# Designing a minibinder for a glyoxalase surface: helices on a mixed polar and greasy patch

The target is a glyoxalase from an unclassified *Synechococcus*, and the site poses a mixed chemical problem. Greasy side chains on its strands sit beside a loop with exposed backbone and several charged residues. A binder must cover the greasy part, satisfy the backbone and place its own charges sensibly, all from one small scaffold. Here that scaffold is a 64-residue minibinder with three helices.

Target sequence: MSIGELVTIKLTHPFIKGINHSAMTAPPGQEDQARSFYSGLLKMKEGAIPAHLGNLQGQVKTGLIWFVFNDAMIHIVFDEAHTPIPAGRHLCFQIDNLTALHQLLTTHGHVPFGEEKLSDRKRFFVKDPFDNCLEFLEFQPPRA

Starting binder sequence: MTDEEFDAYMDELERRQLEAGDSPEEIVEVNRQAVALLLAQSDDPEEREELRRFRARLERFYAR

Structure prediction before any mutation:
């Protein structure tokens, strides 16, 4: 089999190695709400913060939560200066079953909006508990 | 930080991860992925040594 039958184009950049993380904020003292939404409801995986990057000396008093994905992280920073992420500056998450996620969020009191069916995907937005805008999308099956 | 302080931090994280529904396998894997990502992106020898020590502490914690 020739290599040309399964060629995948890989992008390289001379300076940027990739995206390490995206950060979003929440008001101080809202760690339980963040964990309930991102860990409990969305099933994101919380990771340990190394001591040189967090405040671990005798007390876990971090204004920071790390959620870990295969190639990047999401940081929640608990900050007095919290300003919600508007729809124009949101993260977008790819989902395998958008209808199920929509129902889960609605059942737990969240309000999806901006539902659209585009030629190659479905998507909606939702606000997290801190008014940060998030997008979720699912590509249309099958692409062939 | 001492091993006792590290273990107390990790015990609390593990309780939260279990309460969120993470499997024991996912709990271990998430931290391995986090360290691998940080090491892949760090060029500072001193930070790399800190990350390797952190990895060793994680592996000892999970081998208990």
């Amino acid at each position: 089999m020739s290599i040309g039958e399964l060629v995948t184009i890989k992008l390289t950049h001379p300076f940027i190695k990739g995206i390490n993380h995206s950060a979003m904020t929440a008001p101080p003292g809202q760690e339980d709400q963040a964990r309930s939404f991102y860990s409990g409801l969305l099933k994101m995986k919380e990771g340990a913060i190394p001591a040189h990057l967090g405040n671990l000396q005798g007390q876990v008093k971090t204004g920071l939560i790390w959620f870990v994905f295969n190639d990047a992280m999401i940081h929640i920073v608990f900050d007095e200066a919290h300003t919600p992420i508007p729809a124009g500056r949101h993260l977008c998450f790819q989902i395998d079953n958008l209808t199920a996620l929509h129902q889960l969020l609605t059942t737990h009191g969240h309000v999806p909006f901006g539902e659209e069916k585009l030629s190659d995907r479905k998507r909606f937005f939702v606000k997290d508990p801190f008014d940060n805008c998030l997008e979720f999308l699912e590509f249309q099956p099958p692409r062939a | 930080m001492t091993d006792e302080e590290f273990d107390a931090y990790m015990d609390e994280l593990e309780r939260r991860q279990l309460e969120a529904g993470d499997s024991p396998e996912e709990i271990v894997e998430v931290n391995r992925q986090a360290v691998a990502l940080l090491l892949a992106q760090s060029d500072d020898p001193e930070e790399r040594e800190e990350l390797r020590r952190f990895r060793a502490r994680l592996e000892r914690f999970y081998a208990r």

On the target, L56, W66, V68 and M73 supply much of the greasy surface. The loop from E46 to H52 offers backbone and small side chains, while R35, K45 and E46 bring charge. The binder's helix 1 and helix 3 face the loop, and helix 2 covers W66, V68 and M73. Both the structures and the outcomes below are computed; no experiment has tested any of them. The starting design is the first baseline.

## 1. Y9→H

Binder Y9, on helix 1, packs on target A48 and L56, and its side chain hydrogen-bonds to the backbone of I49. The mutation puts a smaller, more polar ring there.

Due to Y9→H, the interaction is predicted to be severely undermined. The model finds no reliable placement for this mutant, so its new contacts can't be read. Histidine probably can't replace both the greasy cover and the hydrogen bond of tyrosine. The baseline is unchanged.

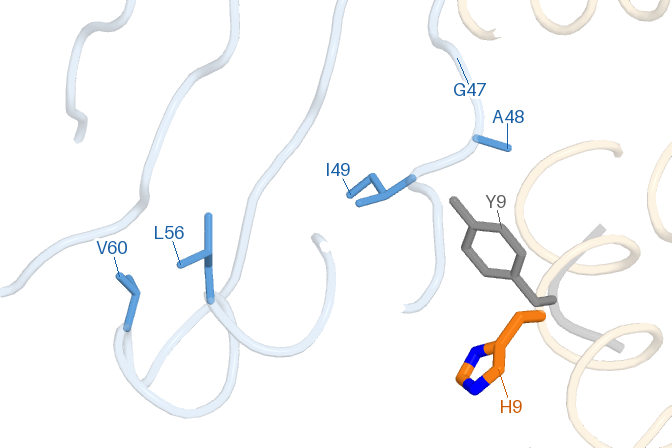
Close-up of Y9→H with the old side chain in gray, the new one in orange and target residues, including A48, I49 and L56, in blue. Only one of the repeated predictions is pictured each time, with dashes for its possible hydrogen bonds; the text counts only contacts that most of the models share.

## 2. Y9→I

The same tyrosine, with the same contacts to A48, L56 and the backbone of I49, now becomes isoleucine, which is greasy but has neither ring nor hydroxyl.

The binder bearing Y9→I is predicted to underperform the baseline by a wide margin. Again the modelled complex is too uncertain to give contacts. Isoleucine can't make the side-chain hydrogen bond, which suggests that greasiness alone is not enough here. The baseline stays as it was.

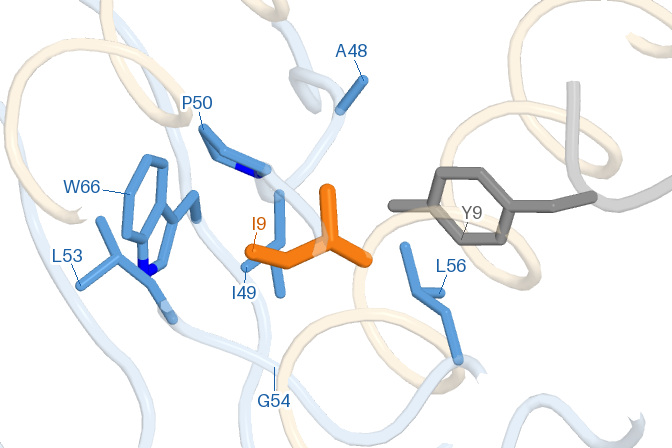
Close-up of Y9→I, with the variant laid onto the earlier design's pose, near target A48, I49 and L56.

## 3. L38→A with E50→Q

Two mutations come together. L38, on helix 2, packs on target W66 and M73; E50, on helix 3, packs on H52.

Once L38→A and E50→Q are introduced, the interaction between this binder and the target is predicted to strengthen. A38 still reaches W66 but gives up M73, and Q50 keeps H52. Nearby, Q33 now packs on V68 and hydrogen-bonds to the backbone of N70, while A34 shifts from V68 to W66. Y9 and M10 lose A48. The smaller side chain may allow this rearrangement, but the two mutations can't be separated. Both carry forward into the new baseline.

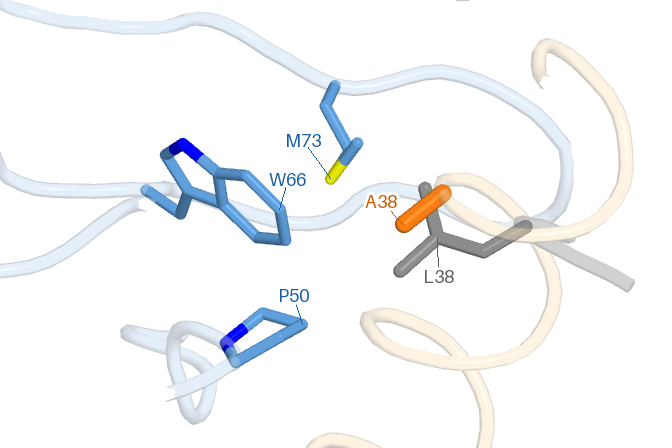
Close-up of L38→A, with target P50, W66 and M73.

## 4. R16→A with F54→Y

R16, on helix 1, forms a salt bridge with target E46 and packs on R35 despite the like charge. F54, on helix 3, packs on A48, I49, P50 and A51. This mutant removes the first side chain's charge and adds a hydroxyl to the second.

Due to R16→A and F54→Y, the interaction is predicted to be heavily undermined. No dependable pose emerges to show what the new residues touch. Alanine can't pair with E46, a likely cost, but the share owed to F54→Y is unknown. The baseline remains.

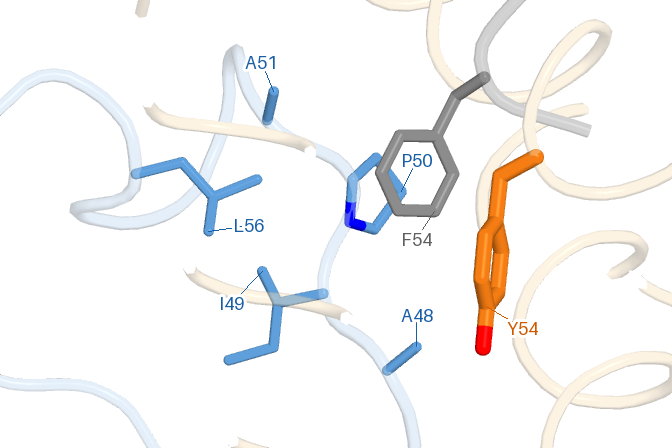
Close-up of F54→Y, with the variant laid onto the earlier design's pose, near target A48, I49, P50 and A51.

## 5. Q33→L

Q33, on helix 2, packs on target V68 while its side chain hydrogen-bonds to the backbone of N70. Leucine keeps a similar size but loses the polar group.

The binder bearing Q33→L is predicted to underperform the baseline. L33 still packs on V68, but the hydrogen bond is gone, and Q41 no longer packs on N20. The unsatisfied backbone at N70 is the likely cost. The mutation is not kept.

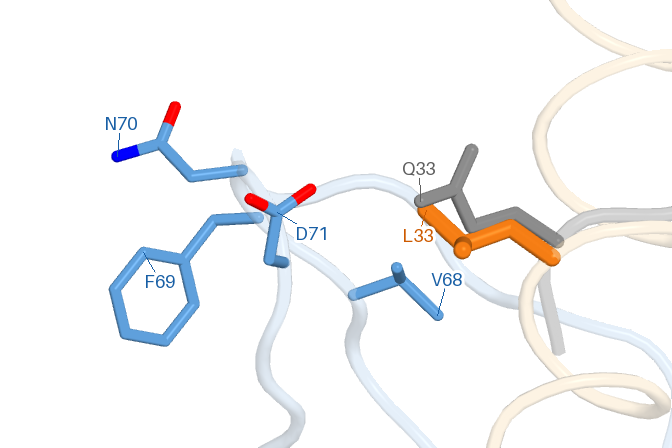
Close-up of Q33→L, with target V68, F69, N70 and D71.

## 6. L37→K

L37, on helix 2, packs on target D71, A72 and M73, and its own backbone hydrogen-bonds to N20. The mutation swaps a greasy side chain for a long, positively charged one.

Once L37→K is introduced, the interaction between this binder and the target is predicted to weaken drastically. The model can't place the mutant with confidence. A charge is probably a poor exchange for greasy packing on A72 and M73, even with D71 close by. The baseline holds.

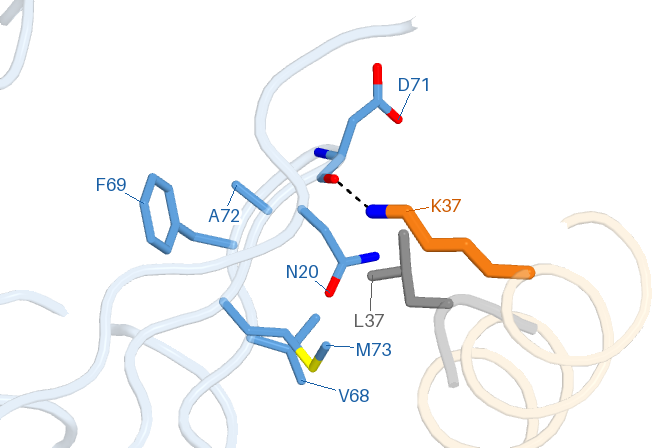
Close-up of L37→K, with target N20, D71, A72 and M73.

## 7. L37→F

Here the same leucine, touching D71, A72, M73 and N20 as before, becomes a larger aromatic residue.

Due to L37→F, the interaction is predicted to be strongly undermined. F37 keeps its three packing partners and adds V68, but its backbone hydrogen bond to N20 disappears. Q33 loses its bond to the backbone of N70, Q41 loses N20, and Y9 loses L56. The ring's bulk may disturb these neighbors, so more packing at one position does not mean a better interface. The baseline is retained.

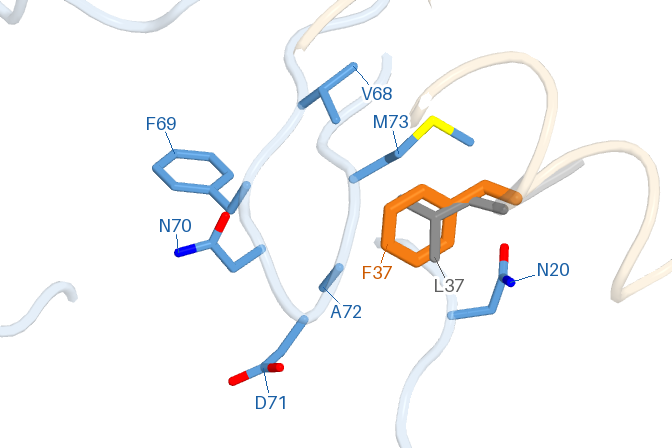
Close-up of L37→F, with target N20, V68, N70, D71, A72 and M73.

## 8. Q41→E

Q41, on helix 2, packs on target N20 and hydrogen-bonds to H21. Glutamate has nearly the same shape but carries a negative charge.

The binder bearing Q41→E is predicted to perform like the baseline. E41 keeps both contacts; the only listed loss is the packing of Y9 on L56. The similar shape plausibly explains why so little changes. The mutation is not adopted.

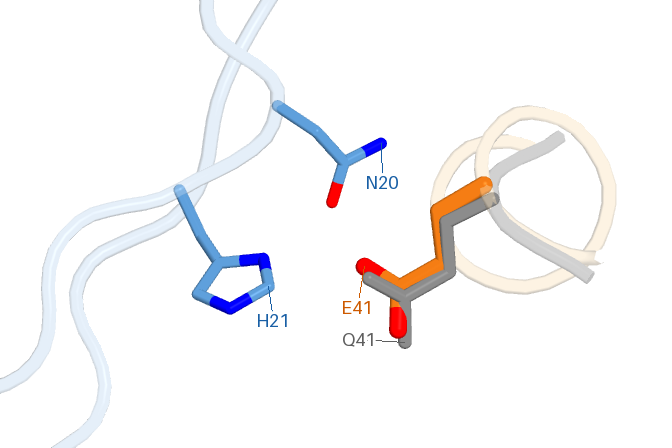
Close-up of Q41→E, with target N20 and H21.

## 9. E47→D

E47, on helix 3, hydrogen-bonds to target H52 and packs on it. Aspartate has the same charge on a shorter side chain.

Once E47→D is introduced, the interaction between this binder and the target is predicted to strengthen. D47 keeps the hydrogen bond but not the packing. On helix 1, Y9 gains K61 and E12 gains Q59. These contacts are far from the mutation in sequence, and nothing in them clearly explains the gain. E47→D joins L38→A and E50→Q in the baseline.

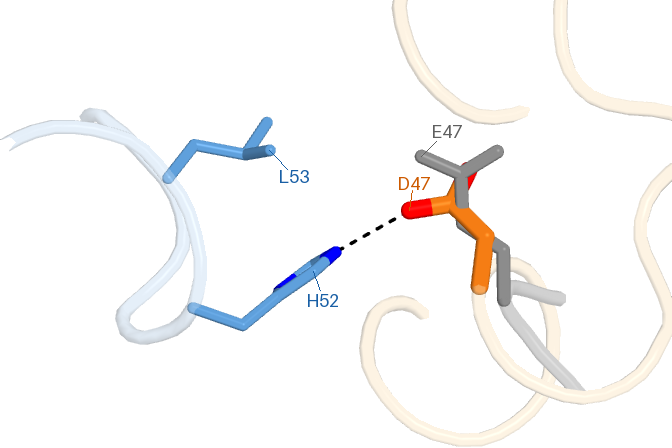
Close-up of E47→D, with target H52 and L53.

## 10. R16→M with L37→I

R16 again pairs with target E46 and packs on R35; L37 packs on D71, A72 and M73, with its backbone bonded to N20. Methionine removes a charge, and isoleucine changes the shape of a greasy side chain.

Due to R16→M and L37→I, the interaction is predicted to be profoundly undermined. The new contacts can't be trusted, because the pose is unresolved. Losing the charge that pairs with E46 probably hurts, but the effect of isoleucine can't be isolated. The baseline does not move.

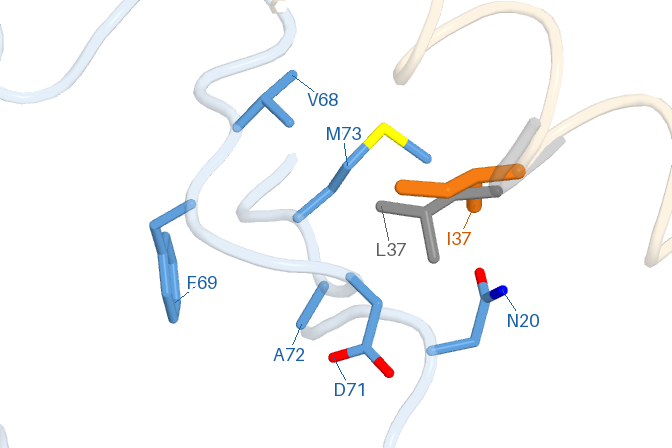
Close-up of L37→I, with target N20, D71, A72 and M73.

## 11. R16→F

This mutant changes R16 alone, replacing the partner of target E46 and neighbor of R35 with a greasy aromatic residue.

The binder bearing R16→F is predicted to underperform the baseline by a large margin. F16 still packs on R35, but the salt bridge with E46 is lost. E26 gains packing on K45, while Y9 loses K61 and E12 loses Q59. The missing positive charge is the likeliest cause, as packing on R35 survives. The baseline stands.

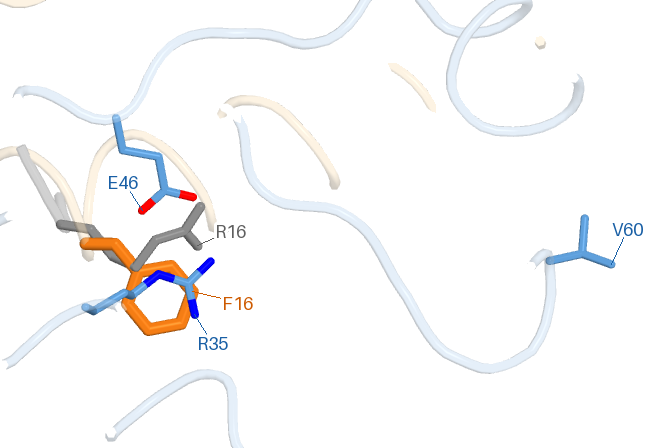
Close-up of R16→F, with target R35, E46 and V60.

## 12. E12→L with L37→F

E12, on helix 1, packs on target Q59. L37 has its usual contacts with N20, D71, A72 and M73. Both mutations introduce greasier or bulkier side chains.

Once E12→L and L37→F are introduced, the interaction between this binder and the target is predicted to weaken severely. L12 has no steady partner. F37 keeps the backbone bond to N20 and adds packing on N20 and V68, yet Q33 loses both V68 and the backbone of N70. Crowding by the larger ring is plausible, and L37→F alone already does poorly; the effect of E12→L remains open. Neither is kept.

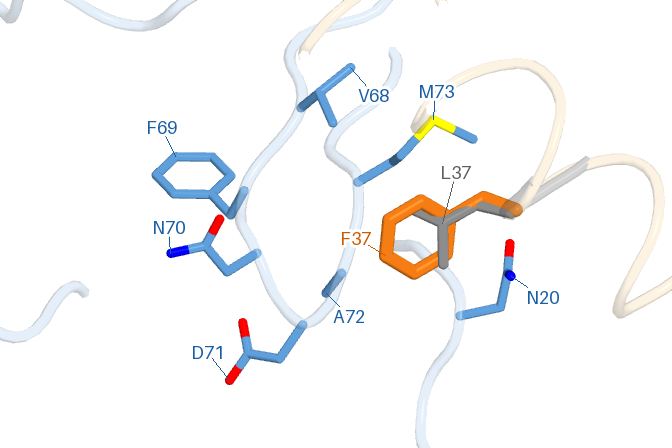
Close-up of L37→F in the double mutant, with target N20, V68, N70, D71, A72 and M73.

## 13. A34→F

A34, on helix 2, packs on target G47 and W66. Phenylalanine is far larger.

Due to A34→F, the interaction is predicted to be gravely undermined. The modelled binder has no well-defined position, so the ring's contacts are unknown. There is probably too little room for it where alanine sits against the target. The baseline persists.

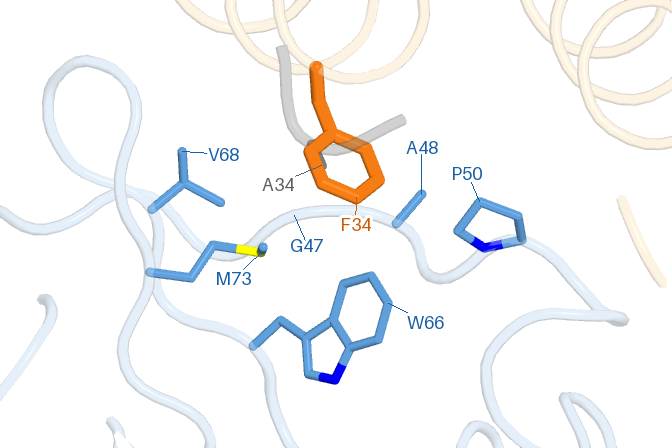
Close-up of A34→F, with target G47, W66 and V68.

## 14. A8→P with Q17→E

Both residues are on helix 1. A8 only grazes target Q59, while the side chain of Q17 hydrogen-bonds to the backbone of E46.

The binder bearing A8→P and Q17→E is predicted to underperform the baseline by far. No firm pose is available for either new residue. Proline tends to disrupt a helix, which may matter here, but the pair can't be untangled. The baseline is kept.

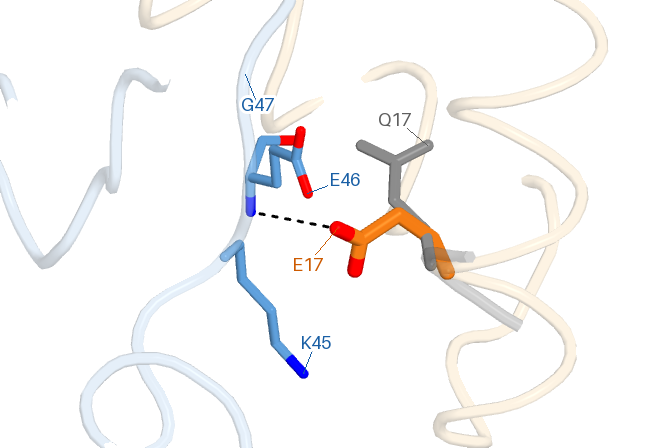
Close-up of Q17→E, with target K45, E46 and G47.

## 15. R16→P with F54→L

R16 is the helix 1 partner of target E46 and also packs on R35; F54 packs on A48, I49, P50 and A51 from helix 3. The mutations bring in a proline and a smaller, non-aromatic side chain.

Once R16→P and F54→L are introduced, the interaction between this binder and the target is predicted to weaken dramatically. The complex is not modelled reliably enough to describe the new contacts. Proline removes the charge that pairs with E46, a probable loss, while the part played by F54→L is unresolved. The baseline is untouched.

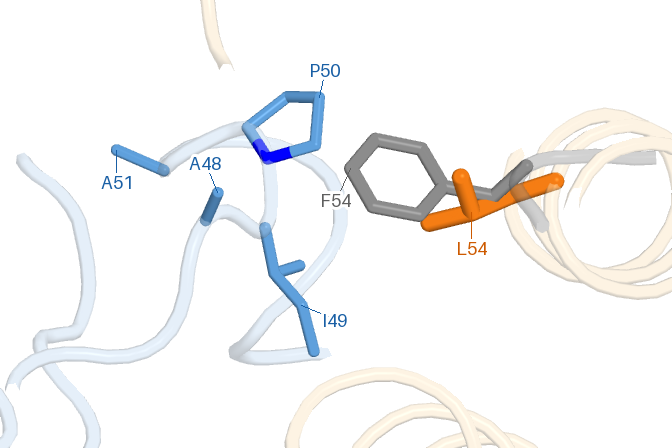
Close-up of F54→L, with target A48, I49, P50 and A51.

## 16. Q33→T

Q33 packs on target V68 and hydrogen-bonds to the backbone of N70. Threonine is also polar, but shorter.

Due to Q33→T, the interaction is predicted to be undermined. T33 still packs on V68 but loses the bond to N70. D22 and E26 gain packing on K45, while Y9 loses L56, E12 loses Q59 and Q41 loses N20. As with leucine here, the missing hydrogen bond is the likely reason; polarity without reach does not seem to suffice. The mutation is dropped.

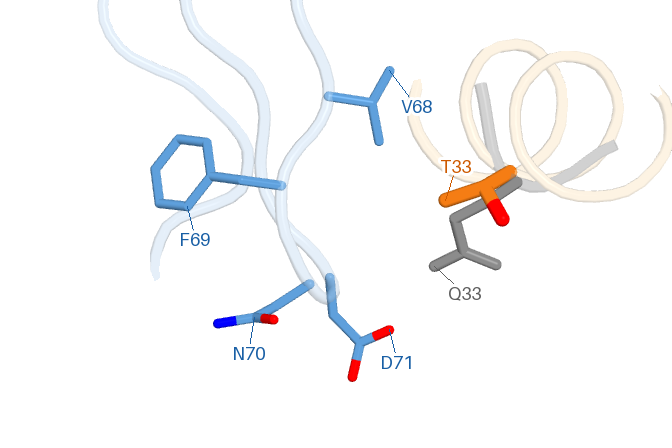
Close-up of Q33→T, with target V68, F69, N70 and D71.

## 17. V30→L

V30, on helix 2, packs on target K45 and V68. Leucine is just slightly larger and equally greasy.

The binder bearing V30→L is predicted to underperform the baseline by a wide gap. L30 keeps K45 but loses V68. The extra bulk may not fit beside V68, though one lost contact hardly accounts for so large an effect. The baseline is still the same.

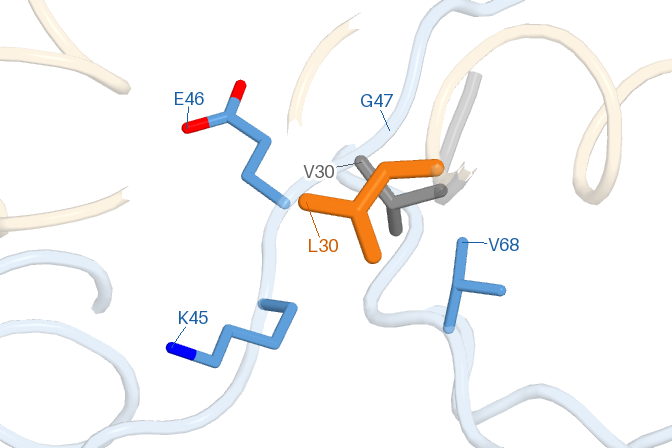
Close-up of V30→L, with target K45, G47 and V68.

## 18. D22→L

D22, in the loop between helices 1 and 2, forms a salt bridge with target K45. Leucine gives up that charge.

Once D22→L is introduced, the interaction between this binder and the target is predicted to strengthen. L22 packs on K45 instead of pairing with its charge. Leucine can cover the greasy part of a lysine side chain, and E26 still forms a salt bridge with K45, which may be why the loss is tolerated. D22→L enters the baseline.

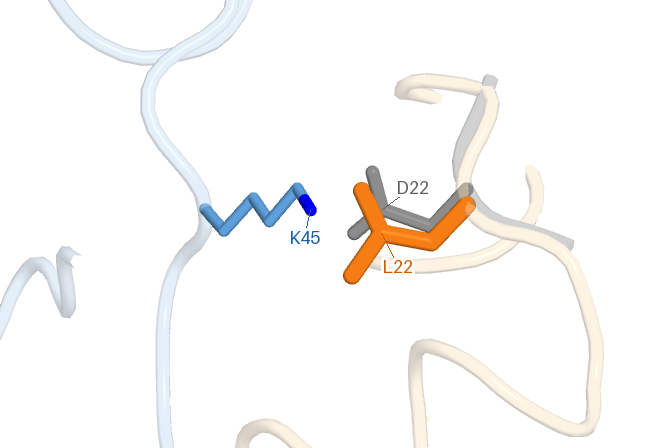
Close-up of D22→L, with target K45.

## The final design

The overall best is this last baseline, carrying D22→L, L38→A, E47→D and E50→Q. It is predicted to be far better than the starting design, with a confidently modelled interface.

Final binder sequence: MTDEEFDAYMDELERRQLEAGLSPEEIVEVNRQAVALALAQSDDPEDREQLRRFRARLERFYAR

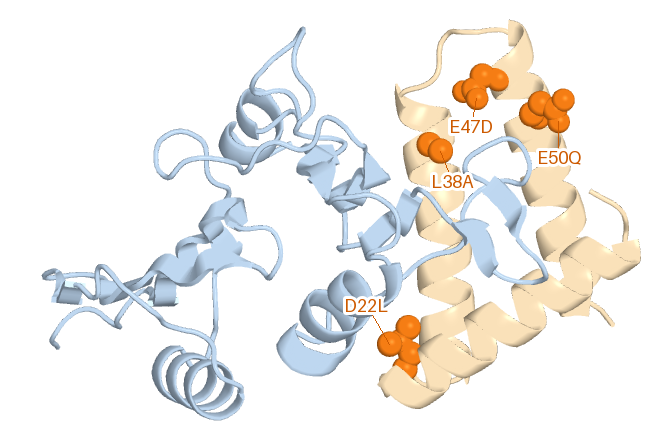
The whole final complex, with the target in pale blue, the binder in pale orange and the side chains that differ from the start as orange spheres.

## What this target wants from a binder

The predictions favor a binder that matches each part of the surface separately. On helix 1, position 9 favors tyrosine, which combines greasy cover for L56 with a hydrogen bond to the backbone of I49; neither histidine nor isoleucine replaces it. Position 16 favors arginine, to pair with E46. Phenylalanine alone fails there, and the alanine, methionine and proline mutants agree, though each carried a second mutation.

On helix 2, position 33 favors glutamine, long and polar enough to reach the backbone of N70 while covering V68. Position 37 favors leucine against D71, A72 and M73: lysine and phenylalanine both do badly alone, and isoleucine was seen only beside a change at R16. Valine at 30 and alanine at 34 suggest tight spots where added bulk is costly. Alanine at 38 suits the best design, but its benefit can't be separated from that of glutamine at 50. Position 41 tolerates glutamine or glutamate.

Around K45, the predictions favor a greasy residue at 22, with E26 still supplying a negative charge. Near H52, aspartate at 47 is preferred to glutamate, for reasons the contacts leave unclear. F54 covers the loop from A48 to A51, but its replacements were never tried alone, so its importance is only suggested. The same caution applies to A8, E12 and Q17.

What to avoid, on these predictions, is losing the charge opposite E46, leaving the backbone of N70 without its partner, or forcing larger side chains against W66 and V68. Extra contacts at one position are a poor guide if neighboring ones are lost.